Changing a minibinder for a phage head closure protein

The target is a phage head closure protein from Planococcaceae, or possibly one domain of it. Its site combines hydrophobic strand and loop surfaces with several acidic side chains.

Target sequence: MYFDYANEFPHTAVVLHFVEGSEDELGNVQDGEWHTLHDAFACFIDTPSATEKYNAMQIKHQLDRYMYYAYGADIKPNTRIRFEGVEYEVETDAEDQGGMHEIMRVALKRVSQ

Starting binder, 94 residues: SELLARELKEKVEARVREDFGDKGKDFYIDVDVYDVPPPPGVPPEGTHYIMIKVEVRYGPHDFTIPIRVDALRPGFVDESVDRILEKIKRYVSH

Backbone model:
Amino acid sequence: MYFDYANEFPHTAVVLHFVEGSEDELGNVQDGEWHTLHDAFACFIDTPSATEKYNAMQIKHQLDRYMYYAYGADIKPNTRIRFEGVEYEVETDAEDQGGMHEIMRVALKRVSQ
Amino acid sequence: SELLARELKEKVEARVREDFGDKGKDFYIDVDVYDVPPPPGVPPEGTHYIMIKVEVRYGPHDFTIPIRVDALRPGFVDESVDRILEKIKRYVSH
Repeated sequence: MYFDYANEFPHTAVVLHFVEGSEDELGNVQDGEWHTLHDAFACFIDTPSATEKYNAMQIKHQLDRYMYYAYGADIKPNTRIRFEGVEYEVETDAEDQGGMHEIMRVALKRVSQ
Repeated sequence: SELLARELKEKVEARVREDFGDKGKDFYIDVDVYDVPPPPGVPPEGTHYIMIKVEVRYGPHDFTIPIRVDALRPGFVDESVDRILEKIKRYVSH
């Protein structure tokens, strides 16, 4: 069944992907750049409970937000999400809710500076 | 808020027990409710949109169902429970 994210996902975020640099004619590798993949990505950005944050901290993992979104979007580790003026890094592979290929979830860590 | 989340949880649990018989008691259900903006193109006046987030665990199944609904629409609780049950039944059958 097609999931209509306009009816289910209340937030919008900017999605950034890192694009690696290429070699120039002299063999120098140029610096990569962050490129905007989506200006207004429909999602649900959730705040973990205090218990969830505490449990993550016990294994030295920083958990600041969850992001739920529609299956098929190219969200992977090292993708950045900008939401309400804050940048986050995608920390986990996407979790397919129920294996149904409808709703995905990733964990987000706030980017320092 | 907390009262609404508790009402939704209790109603989902009751419907799961009704629809799944004795196995219905083996479901873990947790419900959270958040205020959220209306859908794109919907004027905000006269509405109060919420996100209902339902976590479900049953045997090998572990998933979350987020649903946005206008809480000022009459009958929204029962309609939301129906939508949640439809997804639960489909997801646990997969």

The binder's strands lie against target Pro10, Phe44, Asp46 and Tyr68, while its third helix reaches target Glu8 and the loop from Gln97 to Glu102. All structures and outcomes here are inferred by computation, not observed. Each mutant is made from, and compared with, the best design so far, called the incumbent.

1. If Pro39Ile, Lys53Gln and Arg68Ala were made, would binding suffer? Prediction: Yes, severely. In the incumbent, Lys53 on the second strand forms a salt bridge with target Asp46, and Arg68 on the third hydrogen-bonds to target Asn7 and Glu8 while resting against Pro10. Binder loop residue Pro39 has no lasting contact. The mutant cannot be placed reliably on the target, so loss of the strand interactions is only a likely cause.

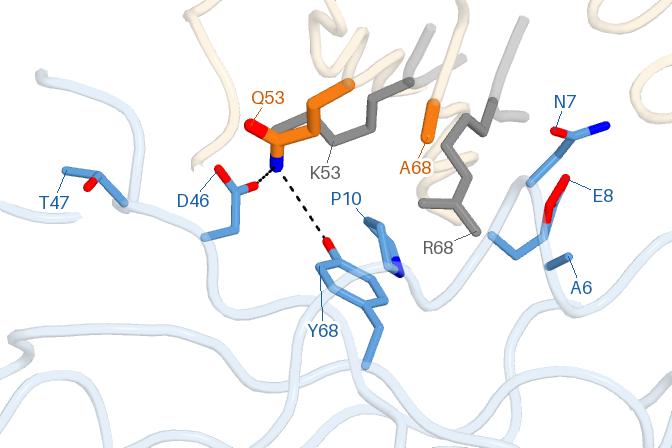
Arg68Ala and Lys53Gln near target Asn7, Glu8, Pro10 and Asp46, with old side chains gray, new ones orange and target residues blue. Dashes in these pictures mark polar contacts in a single prediction; a bond that most other predictions lack is treated as absent in the text.

2. Does binding rise after Arg83Gln, Arg90Glu and Tyr91Phe? Prediction: No, it falls. These third-helix changes remove the salt bridge from binder position 83 to target Glu8, along with the salt bridge from 90 and hydrogen bond from 91 to target Glu102. Packing on target Met100 survives, but the new Glu90 sits near the similarly charged Glu102, probably adding repulsion.

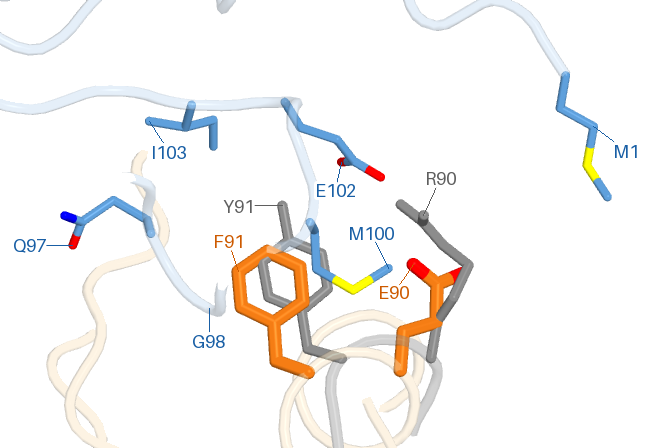
Tyr91Phe and Arg90Glu beside target Gln97, Gly98, Met100 and Glu102.

3. What happens to affinity when Met51Asp, Lys53Leu and Arg90Asp are introduced? Prediction: It falls sharply. Binder Met51, on the second strand, normally covers target Pro10 and Phe44, while Lys53 and Arg90 pair with target Asp46 and Glu102. No dependable arrangement emerges for the mutant, but removing positive charges and adding negative ones plausibly suits this acidic site poorly.

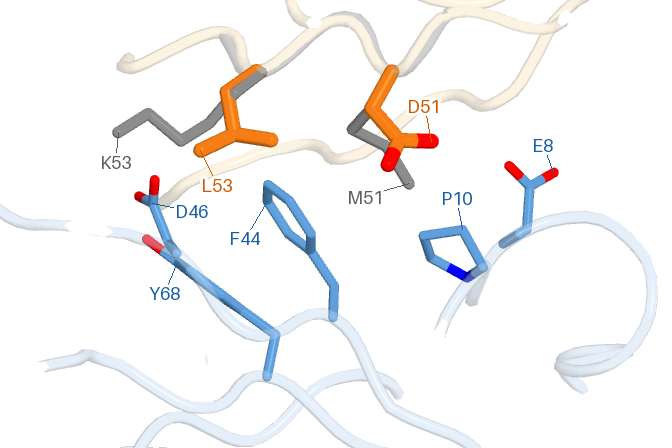
Met51Asp and Lys53Leu, laid onto the incumbent's pose, near target Pro10, Phe44 and Asp46.

4. Suppose Ile67His were present. Would this be a poorer binder? Prediction: No, about as good as before. Either side chain at this third-strand position only grazes target Glu8. That glutamate's salt bridge passes from binder Arg83 to Lys87, possibly an even exchange. The incumbent stays.

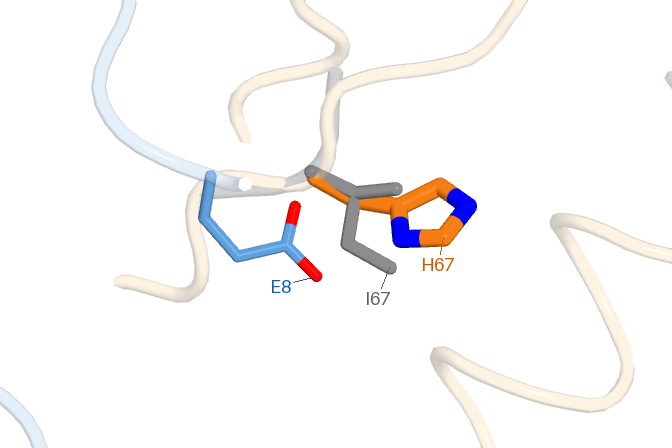
Ile67His beside target Glu8.

5. Tyr34Phe: keep or toss, binding-wise? Prediction: Either, as binding is essentially unaffected. This first-strand residue loses its hydrogen bond to target Asp46, but its ring still lies against target Phe44. The hydroxyl therefore seems dispensable, although the incumbent retains tyrosine.

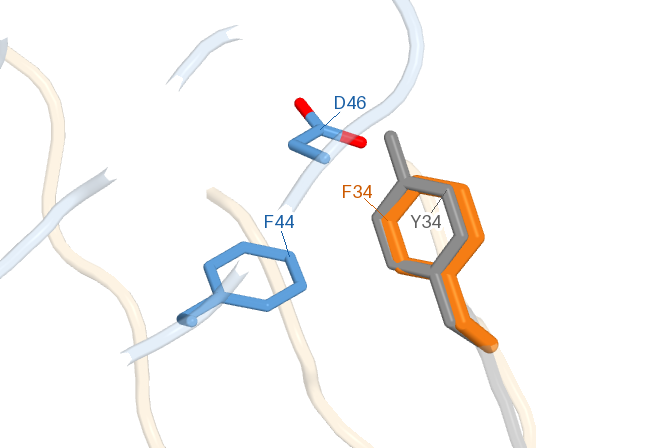
Tyr34Phe with target Phe44 and Asp46.

6. If Ile67Phe were made, would binding suffer? Prediction: No, it would actually improve. Phenylalanine, like isoleucine, merely brushes target Glu8, so the contacts do not explain the gain. Phe67 is carried forward in the new incumbent.

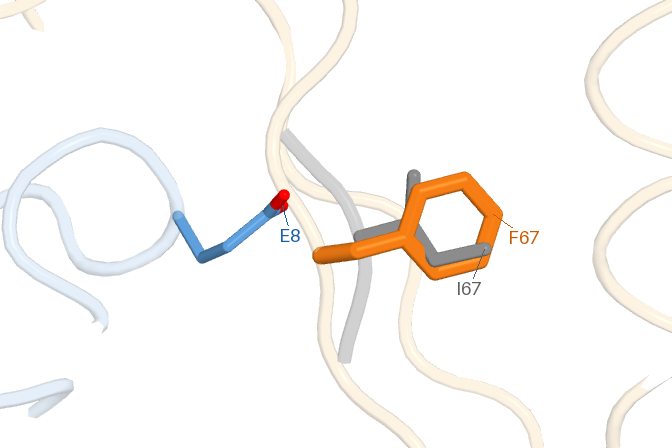
Ile67Phe beside target Glu8.

7. Does binding rise after Pro37Val, Pro66Ile and Tyr91Phe? Prediction: No, it falls. Binder loop position 37 still skims target Pro10. On the third strand, Ile66 keeps proline's contacts with target Phe44, Tyr68 and Ile103 and adds Phe9, while binder Thr64 gains a hydrogen bond to target Gln97. Binder Phe91, however, loses packing on that glutamine and the hydrogen bond to target Glu102. These losses, or that of proline's rigidity, may outweigh the additions.

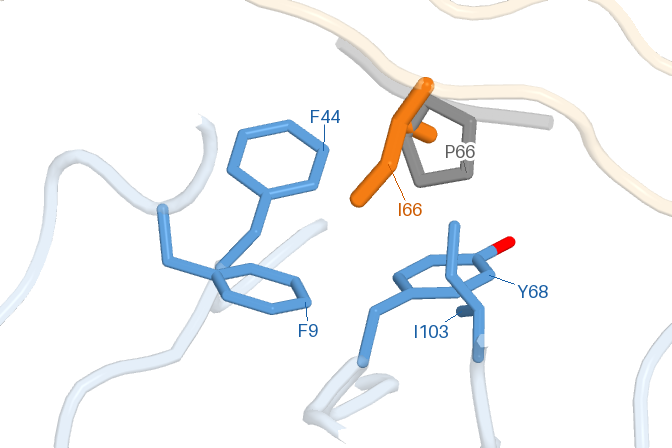
Pro66Ile among target Phe9, Phe44, Tyr68 and Ile103.

8. What happens to affinity when Gly46Asp and Ile65Phe enter the binder? Prediction: It rises. Binder loop position 46 has no persistent target contact before or after. On the third strand, Phe65 picks up a faint contact with target Ile103, while binder His94 stops packing against target Gly99. This hardly explains the gain, and neither change can be credited alone. Both join the incumbent.

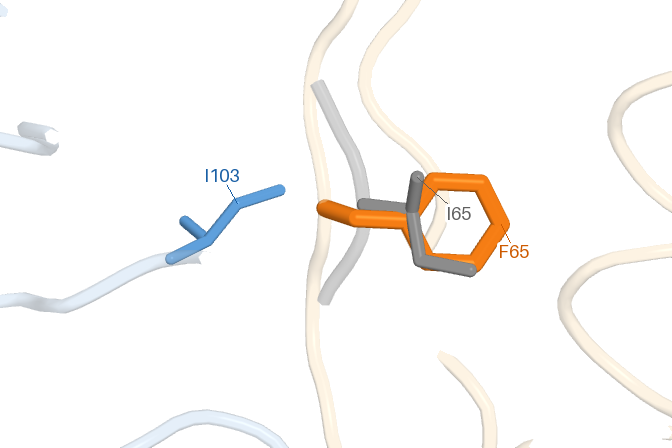
Ile65Phe near target Ile103.

9. Suppose Arg68Gly and Tyr91Phe were present. Would this be a poorer binder? Prediction: Yes, a poorer one. Binder Gly68 gives up the hydrogen bonds to target Asn7 and Glu8 and the packing on Pro10, and the binder shifts position. Even the backbone bond goes, perhaps because glycine loosens the strand. Binder Phe91 again cannot hydrogen-bond to target Glu102, so either change could contribute.

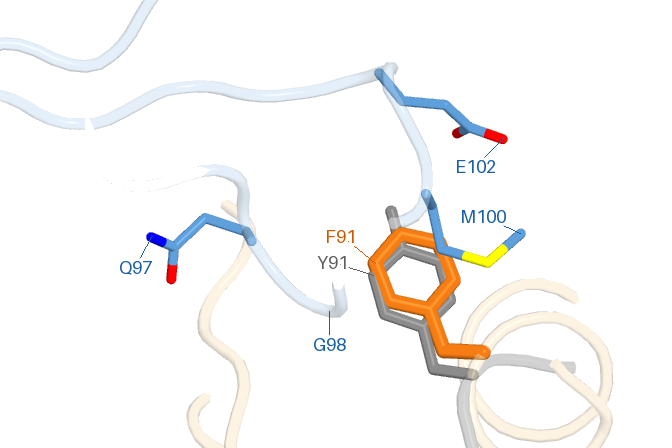
Tyr91Phe with target Gln97, Gly98, Met100 and Glu102.

10. Lys53Arg with Arg83Lys: keep or toss? Prediction: Toss, because binding worsens. Binder position 53 still pairs with target Asp46 and rests on target Tyr68, and position 83 still pairs with target Glu8. The contacts leave the decline unexplained, though it suggests that preserving charge is not enough.

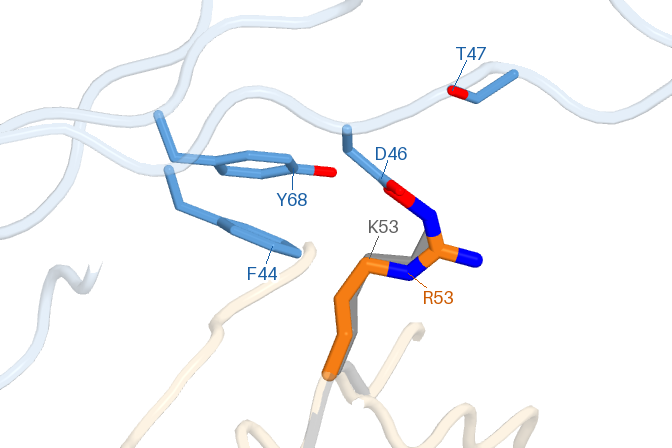
Lys53Arg near target Phe44, Asp46 and Tyr68.

11. If Pro37Phe, Phe67Tyr and Arg68Tyr were made, would binding suffer? Prediction: Yes, it would. Binder position 37 remains marginal, and 67 loses its light touch on target Glu8. The binder's new Tyr68 covers target Pro10 but lacks arginine's hydrogen bonds to target Asn7 and Glu8, a plausible cost. A salt bridge from binder Lys87 to target Glu102 also disappears.

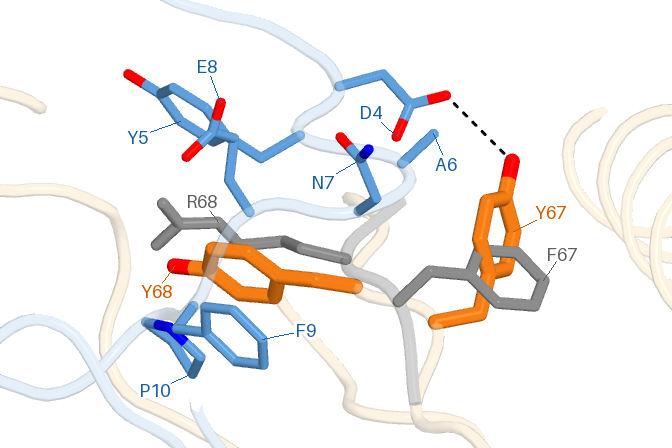
Arg68Tyr and Phe67Tyr beside target Asn7, Glu8, Phe9 and Pro10.

12. Does binding rise after Tyr34Val, Lys87Trp and Tyr91Arg? Prediction: No, it falls. Binder Val34 seems too short to reach target Phe44 and cannot hydrogen-bond to target Asp46. On the third helix, Trp87 trades the salt bridge with target Glu102 for glancing contacts. Binder Arg91 pairs with that glutamate instead, but leaves target Gln97, and binder His94 loses a hydrogen bond to target Gly99. The new charge pair apparently cannot compensate.

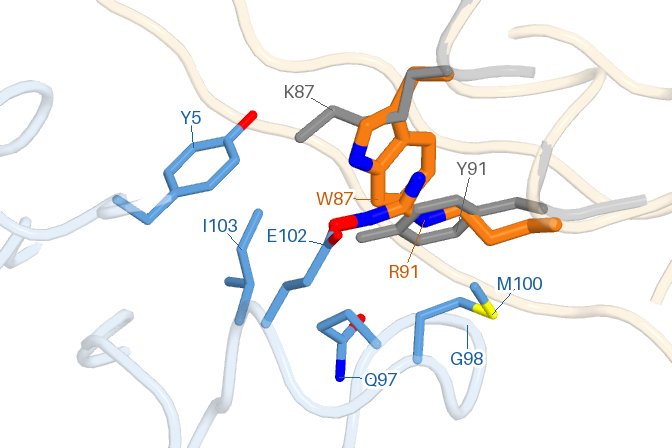
Tyr91Arg and Lys87Trp near target Tyr5, Gln97, Met100 and Glu102.

13. What happens to affinity when Phe63His and Lys87Trp are introduced? Prediction: It falls. On the third strand, His63 preserves packing against target Gln97 and Gly98 and adds a hydrogen bond to the latter's backbone. Binder Trp87 meets target Met100 but forfeits the Glu102 salt bridge. Binder Tyr91 also loses its packing on target Gln97 and Gly98, as does Lys53 on target Tyr68. Together, the losses probably exceed the gains.

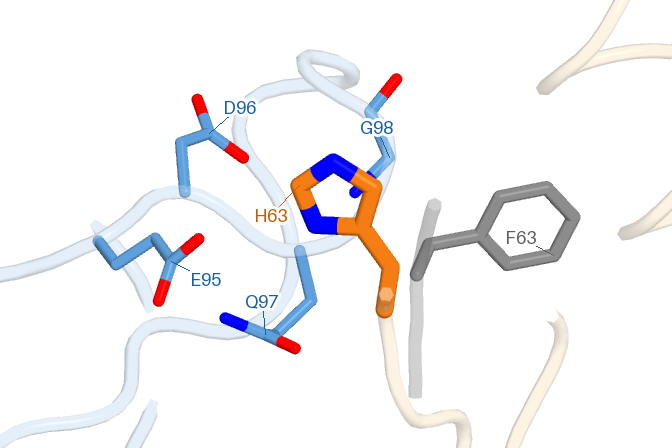
Phe63His beside target Gln97 and Gly98.

14. Suppose Phe67Lys and Arg90Lys were present. Would this be a poorer binder? Prediction: Yes, it would. Binder Lys67 forms a salt bridge with target Glu8, but Arg83 loses its own. Binder Lys90 reproduces arginine's contacts with target Met100 and Glu102. Giving up the phenylalanine that helped in mutant 6 is a reasonable suspect, although the changes are not separated.

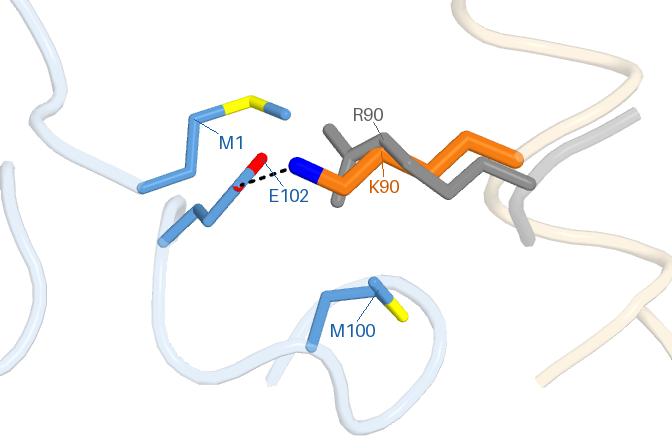
Arg90Lys with target Met1, Met100 and Glu102.

15. Gly41Asp: keep or toss, binding-wise? Prediction: Either, since binding stays about level. Neither residue at this binder loop position engages the target steadily, which probably explains why the added charge matters little. The incumbent keeps glycine.

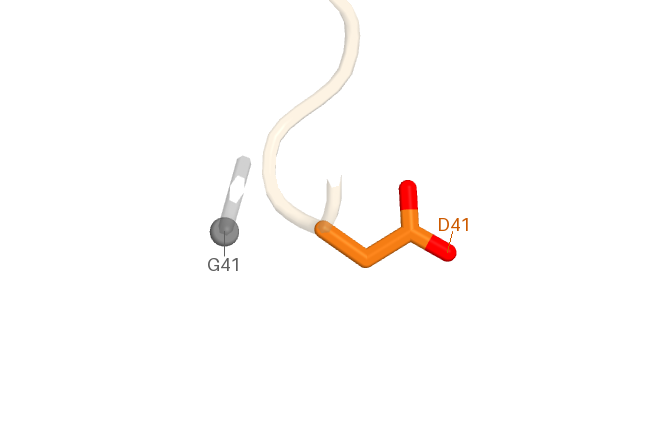
Gly41Asp, with no target residue close enough to be drawn.

16. If Pro66Trp were made, would binding suffer? Prediction: Yes, greatly. Tryptophan retains proline's contacts with target Phe44, Tyr68 and Ile103, reaches Asn7 and Phe9, and hydrogen-bonds to the Glu8 backbone. But the binder moves: its Val36 leaves target Pro10, its Lys53 swaps target Tyr68 for Phe44, and its Arg68 loses the bond to target Asn7. The bulky ring appears to win local contacts by disturbing the wider fit.

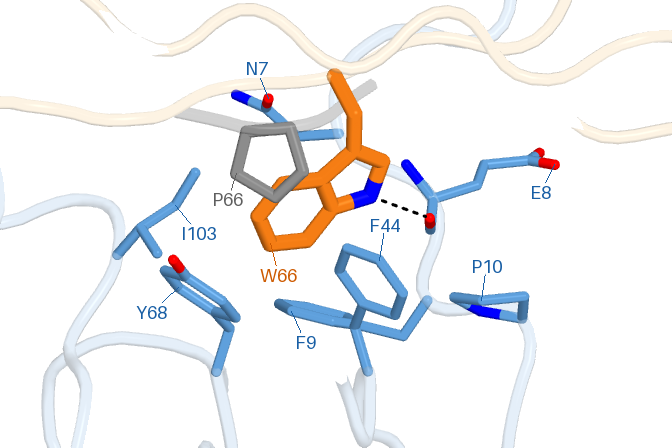
Pro66Trp among target Asn7, Glu8, Phe9, Phe44, Tyr68 and Ile103.

17. Does binding rise after Tyr34Arg, Thr64Ser and Arg68Trp? Prediction: No, it falls. Binder Arg34 pairs with target Asp46 but abandons Phe44. Third-strand Ser64 keeps threonine's contacts with target Tyr68 and Gln97. Binder Trp68 spreads over target Glu8, Phe9 and Pro10 without arginine's hydrogen bonds, and Arg83 loses its salt bridge. Binder Asp32 and Glu55 also approach target Asp46 and Glu52 respectively, so repulsion may compound these losses.

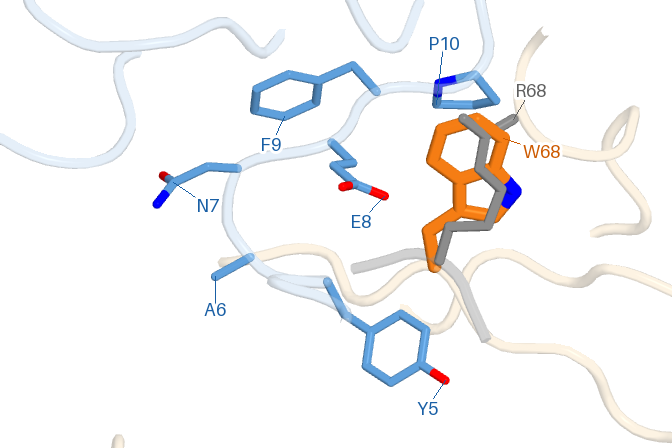
Arg68Trp beside target Asn7, Glu8, Phe9 and Pro10.

18. What happens to affinity when Tyr34Leu, Met51Ser and Arg90Leu are introduced? Prediction: It rises. Binder Leu34 and Ser51 stay against target Phe44, giving up the Asp46 hydrogen bond and Pro10 contact respectively. Binder Leu90 loses the salt bridge to target Glu102 but remains a hydrophobic partner for Met100. Binder Lys53 now meets target Phe44, while Pro66 leaves target Ile103 for Phe9 and a backbone hydrogen bond to Tyr5. Smaller side chains may let the surfaces settle together, though no single change can take the credit. All three are carried forward.

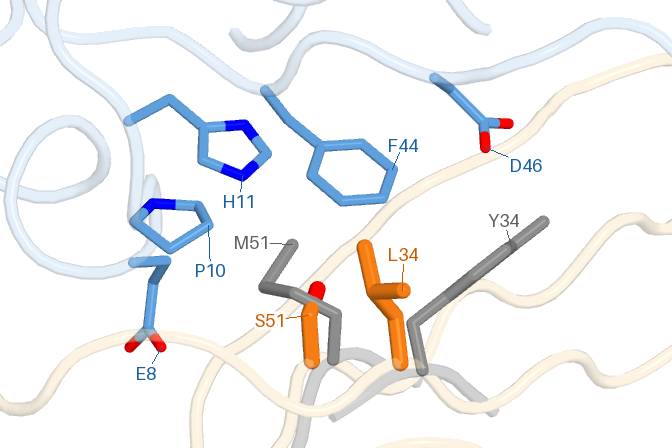
Met51Ser and Tyr34Leu near target Pro10, Phe44 and Asp46.

The best design overall is mutant 18, carrying Tyr34Leu, Gly46Asp, Met51Ser, Ile65Phe, Ile67Phe and Arg90Leu. It is predicted to bind far better than the start, with a confidently modelled interface.

Final sequence: SELLARELKEKVEARVREDFGDKGKDFYIDVDVLDVPPPPGVPPEDTHYISIKVEVRYGPHDFTFPFRVDALRPGFVDESVDRILEKIKLYVSH

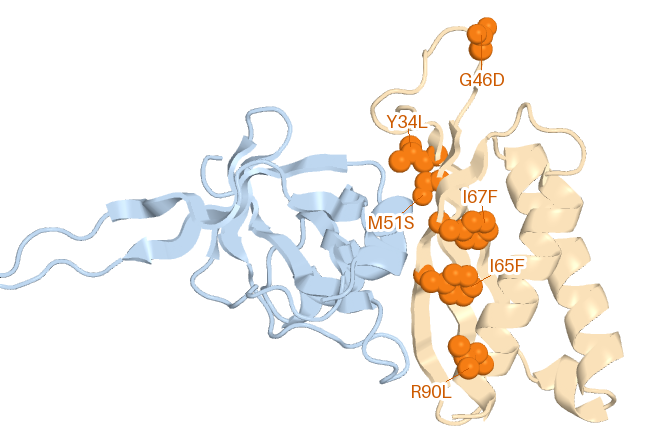
The whole final complex, with the target pale blue, the binder pale orange and side chains that differ from the start as orange spheres.

What does this target want from a binder? The predictions favor hydrophobic packing around target Phe44 and Met100, with positive charges placed to meet the nearby acids. On the binder's strands, they favor lysine at 53 for target Asp46, compact proline at 66 among the target's aromatic rings, and arginine at 68 for target Asn7, Glu8 and Pro10. Phenylalanine at 67, which ends up against target Glu8, is the only change predicted to help when tried alone. Binder Phe63 and Thr64 hold target Gln97. On the third helix, the favored design keeps Arg83 for target Glu8, Lys87 for target Glu102, and Tyr91 to cover the target's Gln97 to Glu102 loop with both ring and hydroxyl.

Binder position 34 appears to need enough hydrophobic reach for target Phe44, but no hydroxyl, and serine at 51 and leucine at 90 work alongside Leu34. The predictions disfavor tryptophan at 66 and, on the evidence of combined changes only, acids at 51 or 90, tryptophan at 87, and replacement of Lys53, Arg68 or Tyr91. Extra contacts at one position are a poor guide to predicted binding when they cost interactions elsewhere.